# Redesigning a minibinder against gluconokinase

The target is gluconokinase from Verrucomicrobiota.

Target sequence: MIIILMGVCGSGKSTVGRKLSERLNFKFIEGDSFHSDENIKKMSSGSPLTESDREPWLKTIRNEIDKNLSNDKNSVITCSALSKKSREILGIERCEVKLIYLHAKYSVLAGRLGRRKNHFMPSGLLESQFKALEEPGEKEAIYVDVDRNVSKIIGQIIKEI

Starting binder sequence: DEDEKKYDFENLTEEQREELRELKTSAYDMMEYISEVGGKPSPEEVKQLRRALRILRKAGFIN

Here is the predicted structure of the unmutated complex.
Amino acid sequence: MIIILMGVCGSGKSTVGRKLSERLNFKFIEGDSFHSDENIKKMSSGSPLTESDREPWLKTIRNEIDKNLSNDKNSVITCSALSKKSREILGIERCEVKLIYLHAKYSVLAGRLGRRKNHFMPSGLLESQFKALEEPGEKEAIYVDVDRNVSKIIGQIIKEI
Amino acid sequence: DEDEKKYDFENLTEEQREELRELKTSAYDMMEYISEVGGKPSPEEVKQLRRALRILRKAGFIN
Repeated sequence: MIIILMGVCGSGKSTVGRKLSERLNFKFIEGDSFHSDENIKKMSSGSPLTESDREPWLKTIRNEIDKNLSNDKNSVITCSALSKKSREILGIERCEVKLIYLHAKYSVLAGRLGRRKNHFMPSGLLESQFKALEEPGEKEAIYVDVDRNVSKIIGQIIKEI
Repeated sequence: DEDEKKYDFENLTEEQREELRELKTSAYDMMEYISEVGGKPSPEEVKQLRRALRILRKAGFIN
């Protein structure tokens, strides 16, 4: 089983992913860790990525999913996965892949981001991600409201996967 | 440099580990801004991303 945690910044992908993987004894994988050195250099220079830069990154995540499935390994993977195209590349249609949509109202997530210590974030990141978000269909994803404590979030995910 | 003096990377406290997890979230959020929504970071934001990646690599939190 592969669990993909999707959502915008502040939705708790990393925290939920780490705790969920510990609870299930699944491997924890962060999708952003798969960016190539070239992509990292480009972003670190302040240059945006093109679709030709992003597509190999998403295919690398897809290949990791496929490898884990063929080896009967279970994983929790974080990826914002805001667009239908990105979700198609990841292959979320497969029954062994469980898409979890971590969601809350903009105001809830904005409040969380404003309370973080030792954090930096681009002005307008949350707004830009909401504008880019193509919400998954309710048959495509398990909808999980994150305006709750993390133990209730984890409990719901475990019940519904 | 000053960031390297702040952390004893071989003997991180749990508080320092949590701080580095938050720094990693910030770095990944910045990367998502640039990569997924076509954001153009300011020179200061680029500097913060570079600093974060350097610290996280030394701490073994990223490759």

Every structure and every verdict on binding here comes from a computed prediction, not a measurement.

Design 1. I34M changes an isoleucine in the binder's second helix that rests against the target's Met43 and Pro48. Predicted affinity goes up relative to the starting binder. Methionine keeps both contacts, reaches target Gly46 and forms a backbone-to-backbone hydrogen bond with target Leu49. Its flexible, unbranched side chain may let the helix settle closer to this target loop. This design becomes the reference, the best so far, on which new substitutions are made and judged.

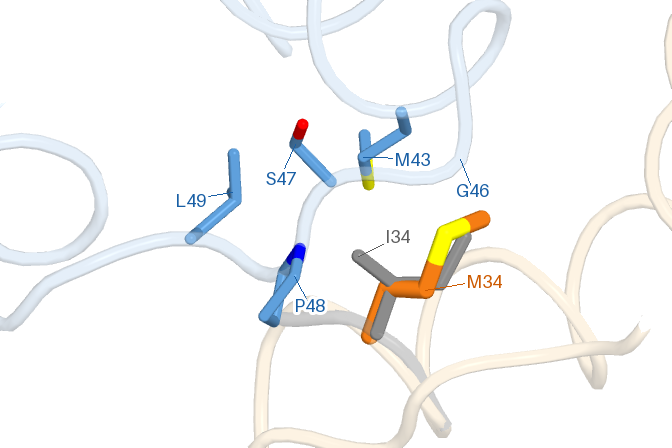
I34M beside target Met43, Gly46, Pro48 and Leu49, with the old side chain in gray, the new one in orange and target residues in blue. Each close-up shows one of several predicted models, with close polar atoms joined by dashes; a bond that most other predictions lack is treated as absent in the text.

Design 2. S35A removes the hydroxyl from a serine that touches target Leu49 and hydrogen-bonds through its backbone to target Arg54. Per the model, S35A probably does not alter affinity, so the reference stands. Alanine preserves both interactions, suggesting that the hydroxyl contributes little.

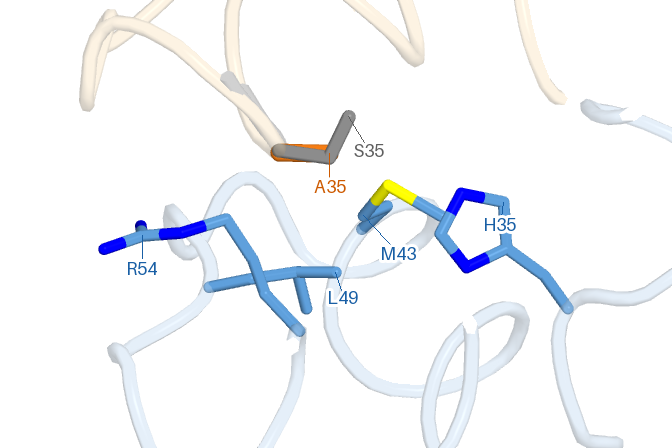
S35A with target His35, Met43, Leu49 and Arg54.

Design 3. D29P+E32Q replaces two acidic residues in helix 2. Binder Asp29 touches target Cys9 and forms a salt bridge with target Arg116, while binder Glu32 pairs with target Lys13 and sits near the like charge of target Asp32. The variant loses a great deal of predicted affinity and is dropped. The glutamine hydrogen-bonds to target Asp32, while the proline touches target Cys9 and Met121, and both salt bridges are gone. Proline may also strain the helix, though the two effects cannot be separated.

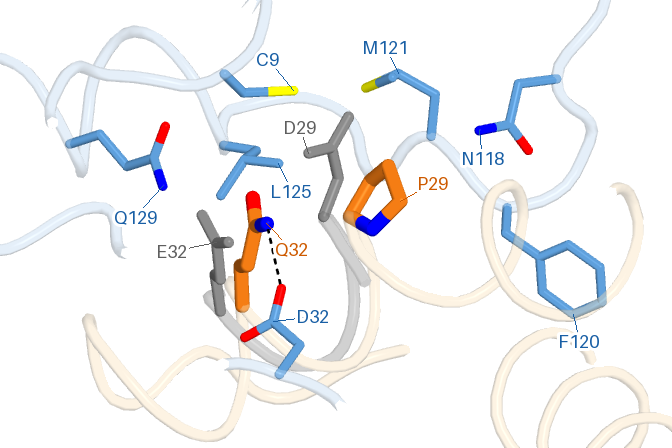
D29P+E32Q with target Cys9, Asp32, Met121 and Leu125.

Design 4. S26V+Y33F+M34I+L49M alters four binder residues. Ser26 contacts target Phe120 and the backbone of target Asn118, Tyr33 lies against target Pro122 and Leu125, Met34 holds the loop around target Pro48, and the binder's Leu49 only grazes the target. The computed call on binding is strongly unfavorable, and the reference is unchanged. Val26 shifts to target Met121, Phe33 keeps the tyrosine's partners, and Met49 reaches target Met43. Ile34 gives up the backbone hydrogen bond gained in design 1, which probably explains part of the loss.

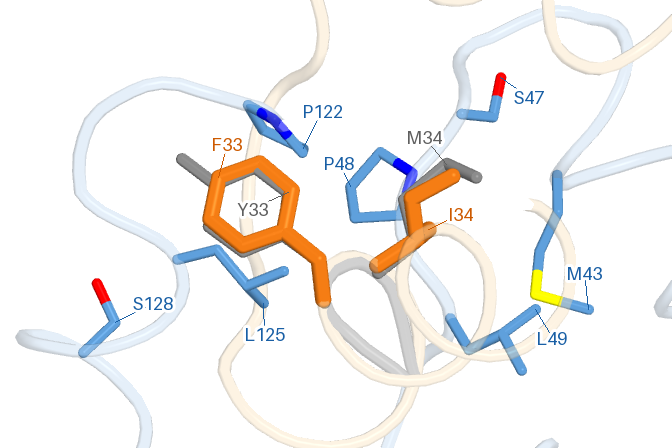
M34I and Y33F with target Met43, Pro48, Leu49, Pro122 and Leu125.

Design 5. P41F replaces a binder loop proline that lightly brushes target Gly46 and Pro122. The variant's modelled affinity sinks far below the reference, so proline stays. Phenylalanine settles against target Pro122 and Leu125, while binder Met30 loses its contact with that same Pro122. The ring may crowd an occupied patch, or the loop may need proline's rigidity.

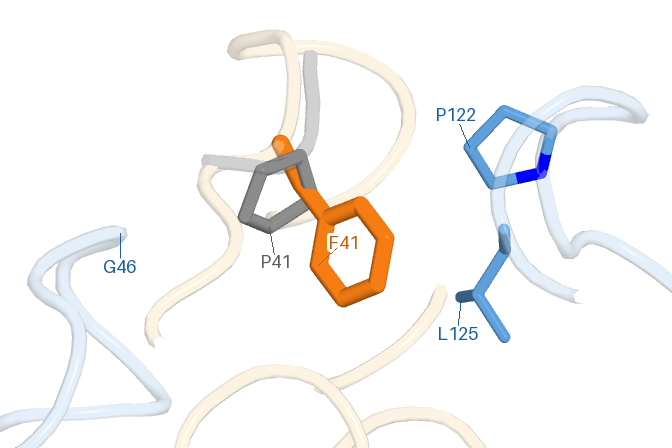
P41F with target Gly46, Pro122 and Leu125.

Design 6. L23R+K24Q+Y28R+E45Q makes the binder more positive. Its Leu23 makes only glancing contact, Lys24 forms a salt bridge with target Glu30, Tyr28 lies across target Glu30 and Asp32, and Glu45 touches target Pro122. The predicted strength of binding shrinks sharply, and none of these substitutions is kept. Arg28 forms salt bridges with both target acids, Arg23 meets target Asn118, and Gln45 bonds to the backbone of target Phe120. However, Gln24 has no steady partner, and binder Met31 loses target His35 and Ile40. Those losses may outweigh the new charge pairs.

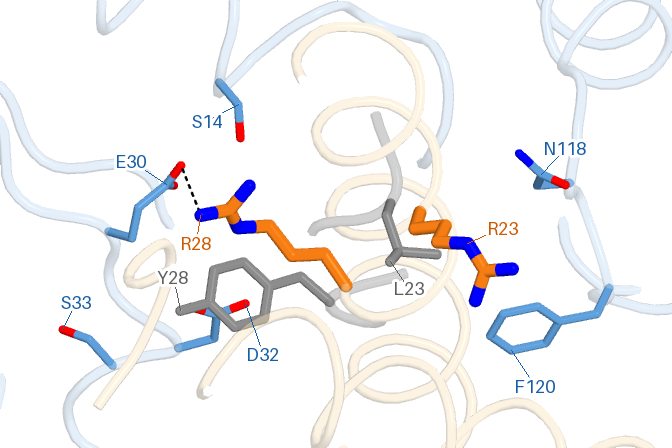
Y28R and L23R with target Glu30, Asp32, Asn118 and Phe120.

Design 7. S26A trims the serine that touches target Phe120 and hydrogen-bonds to the backbone of target Asn118. Predicted affinity stays about the same, and the reference keeps serine. Alanine retains the contact with Phe120 but not the hydrogen bond, which therefore seems dispensable.

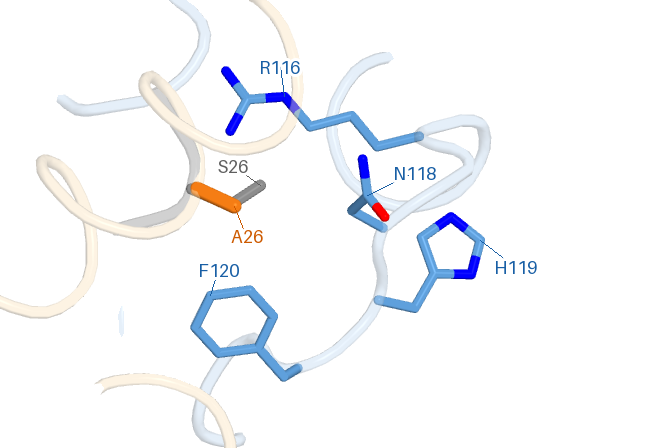
S26A with target Arg116, Asn118, His119 and Phe120.

Design 8. E45F puts an aromatic ring in helix 3, where glutamate rests on target Pro122. Per the model, E45F probably leaves affinity unchanged, and it is not adopted. The ring touches both Phe120 and Pro122 of the target, but binder Ser26 loses the former, and binder Met30 and Tyr33 lose the latter. The new packing seems merely to replace the old.

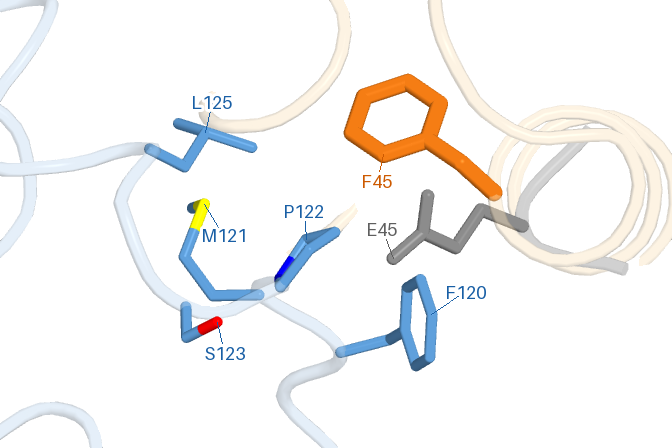
E45F with target Phe120, Met121, Pro122 and Ser123.

Design 9. E18D+Y28Q+D29E+R57F changes two binder residues at the fringe, Glu18 and Arg57, and two within the interface. Of these, Tyr28 covers target Glu30 and Asp32, and Asp29 contacts target Cys9 and Arg116. The variant loses predicted affinity and is set aside. Gln28 hydrogen-bonds to target Glu30, Glu29 keeps the salt bridge and adds target Leu125, and neither fringe position makes steady contact. Binder Met31 again loses target His35 and Ile40, as in design 6, so removing Tyr28 is a plausible but unproven cause.

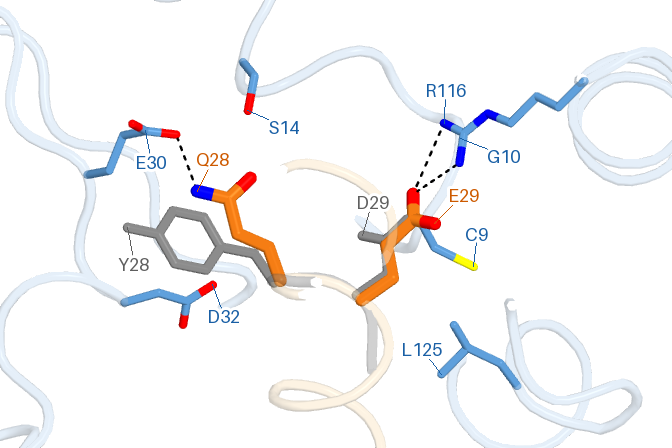
D29E and Y28Q with target Cys9, Glu30, Asp32, Arg116 and Leu125.

Design 10. E36M+G39L replaces a glutamate that hydrogen-bonds to target Ser80 and a loop glycine that skims target Pro48. The predicted effect on binding is strongly unfavorable, and the pair is discarded. Met36 leans on target Trp57 without the hydrogen bond, Leu39 hardly engages, and binder Val37 loses target Gln129. Position 36 may need a polar partner for target Ser80, or the binder loop may depend on glycine's backbone freedom.

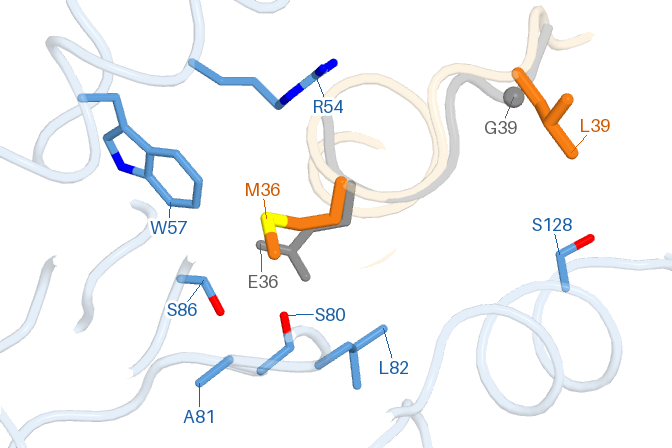
E36M+G39L with target Trp57, Ser80, Leu82 and Ser128.

Design 11. V46T gives a hydroxyl to a helix 3 position where valine touches target Gly46. The variant's computed affinity stays roughly level with the reference, which keeps valine. Threonine touches target Ser45 as well as Gly46, and its similar shape probably lets it do the same job.

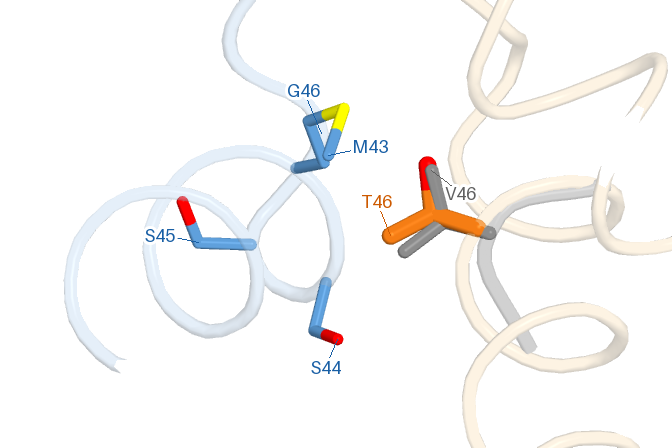
V46T with target Met43, Ser44, Ser45 and Gly46.

Design 12. E32D+E36D shortens two binder acids. Glu32 pairs with target Lys13 while pressing against target Asp32, and Glu36 hydrogen-bonds to target Ser80. The predicted strength of binding grows, and this becomes the reference. The binder's new Asp32 trades the salt bridge for a hydrogen bond to target Ser80 and no longer presses on the target's Asp32, though the charges remain close. Binder Asp36 bonds to target Ser80 and Gln129 and touches target Leu82. Shorter side chains seem to fit this polar patch better, but neither substitution can be credited alone.

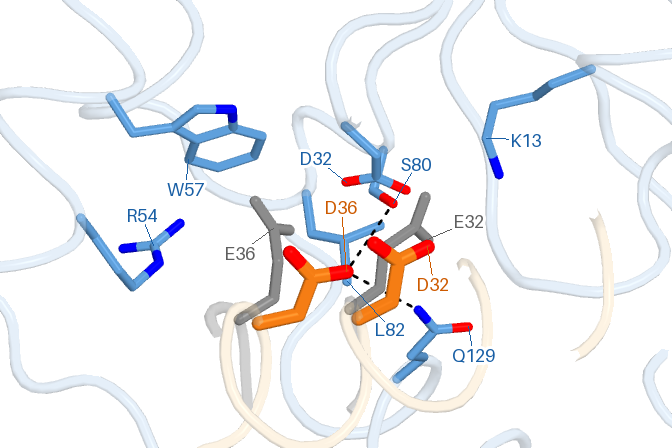
E32D+E36D with target Lys13, Asp32, Ser80, Leu82 and Gln129.

Design 13. S26V+Y28H+M34S+E45V revisits four binder positions. Ser26 touches target Phe120, Tyr28 covers target Glu30 and Asp32, Met34 sits among target Met43, Gly46 and Pro48, and Glu45 meets target Pro122. Per the model, the combination probably lowers affinity a great deal, and it is not kept. His28 and Val45 retain the old partners, while Val26 moves to target Arg116, His119 and Met121. Ser34 keeps only target Met43 and loses the backbone hydrogen bond. Given design 1, that looser hold is a likely contributor.

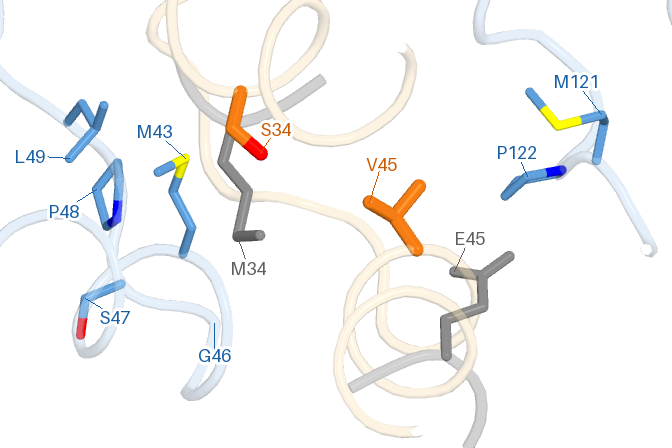
M34S and E45V with target Met43, Gly46, Pro48, Leu49 and Pro122.

Design 14. S26I places a larger, branched side chain where serine touches target Phe120. The variant keeps about the same predicted affinity, and the reference stands. Isoleucine holds that contact and adds target Arg116, while binder Asp29 swaps target Leu125 for Cys9. Position 26 appears tolerant, which hints that S26V was not the main problem in designs 4 and 13.

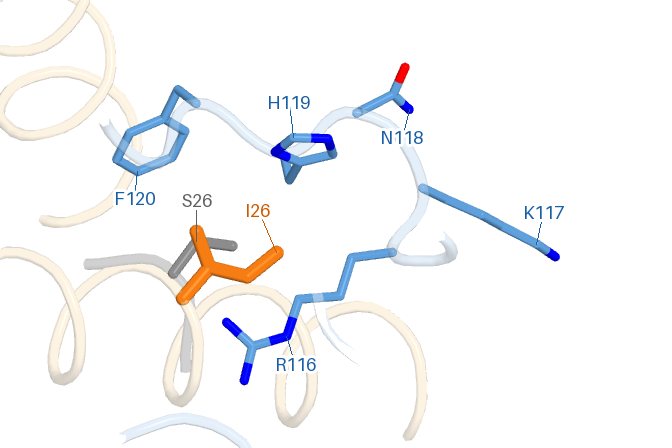
S26I with target Arg116, Asn118, His119 and Phe120.

Design 15. D3M+K6R+D29E+L49F spans all three binder helices. Asp3 and Lys6 have no steady target contact, Asp29 pairs with target Arg116 and touches target Leu125, and the binder's Leu49 grazes target Met43, Ser44 and Phe120. The computed call on binding is favorable, and all four substitutions enter the reference. Glu29 keeps its partners, adds target Cys9 and hydrogen-bonds to target His119, while Phe49 rests against target Met43 and Ser44. Met3 and Arg6 still make no steady contact. Extra reach at positions 29 and 49 is the likeliest explanation, although neither is tested alone and D29E was also part of the loss in design 9.

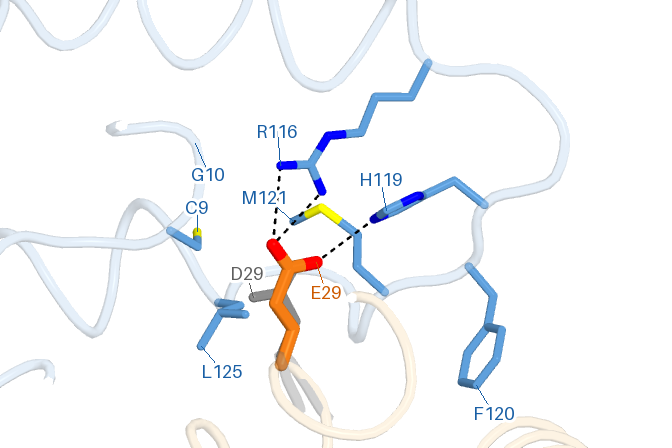
D29E with target Cys9, Arg116, His119 and Leu125.

Design 16. L23I+R50Y replaces a leucine that brushes target Phe120 and an arginine that lies against target Ser44 and hydrogen-bonds to its backbone. The variant's predicted affinity sinks below the reference, and the pair is rejected. Ile23 remains marginal, while Tyr50 scarcely reaches target Ser44. Losing arginine's hydrogen bond is the more likely cause.

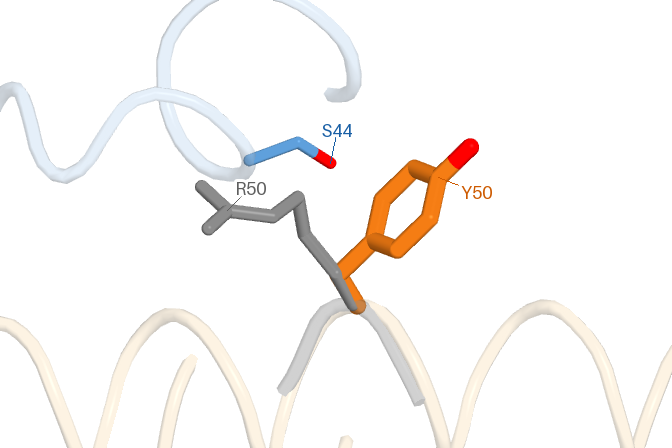
R50Y with target Ser44.

The best overall is design 15, which carries D3M+K6R+D29E+E32D+I34M+E36D+L49F. It is predicted to bind far better than the starting binder, and its interface is modelled with confidence.

Final binder sequence: DEMEKRYDFENLTEEQREELRELKTSAYEMMDYMSDVGGKPSPEEVKQFRRALRILRKAGFIN

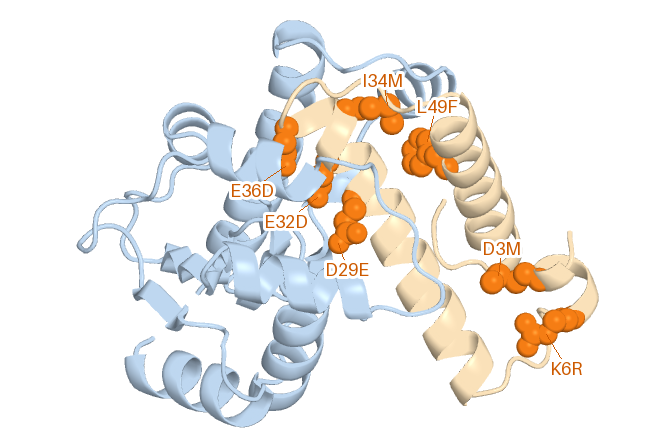
The final complex, with the target in pale blue, the binder in pale orange and the side chains that differ from the start as orange spheres.

The predictions favor a binder whose second helix carries most of the interface. The clearest preference is methionine at position 34, fitting against target Met43, Gly46 and Pro48. Acidic side chains seem to need the appropriate length: short aspartates at 32 and 36 near target Ser80, and a longer glutamate at 29 reaching target Arg116 and His119. On helix 3, the favored residues are phenylalanine at 49 against target Met43 and arginine at 50 bonding to the backbone of target Ser44. Apart from Met34, these preferences rest on combined substitutions.

The predictions also favor keeping binder Tyr28 over target Glu30 and Asp32, Met31 against target His35 and Ile40, and Met30 and Tyr33 on the hydrophobic patch around target Pro122. Binder positions 26, 35, 45 and 46 accept the single substitutions tried without a clear gain. A bulky ring in place of binder Pro41 is best avoided. With less certainty, so are proline within helix 2, a small side chain at 34, hydrophobic replacements at 36 and 39, and new charge pairs that come at the cost of existing packing.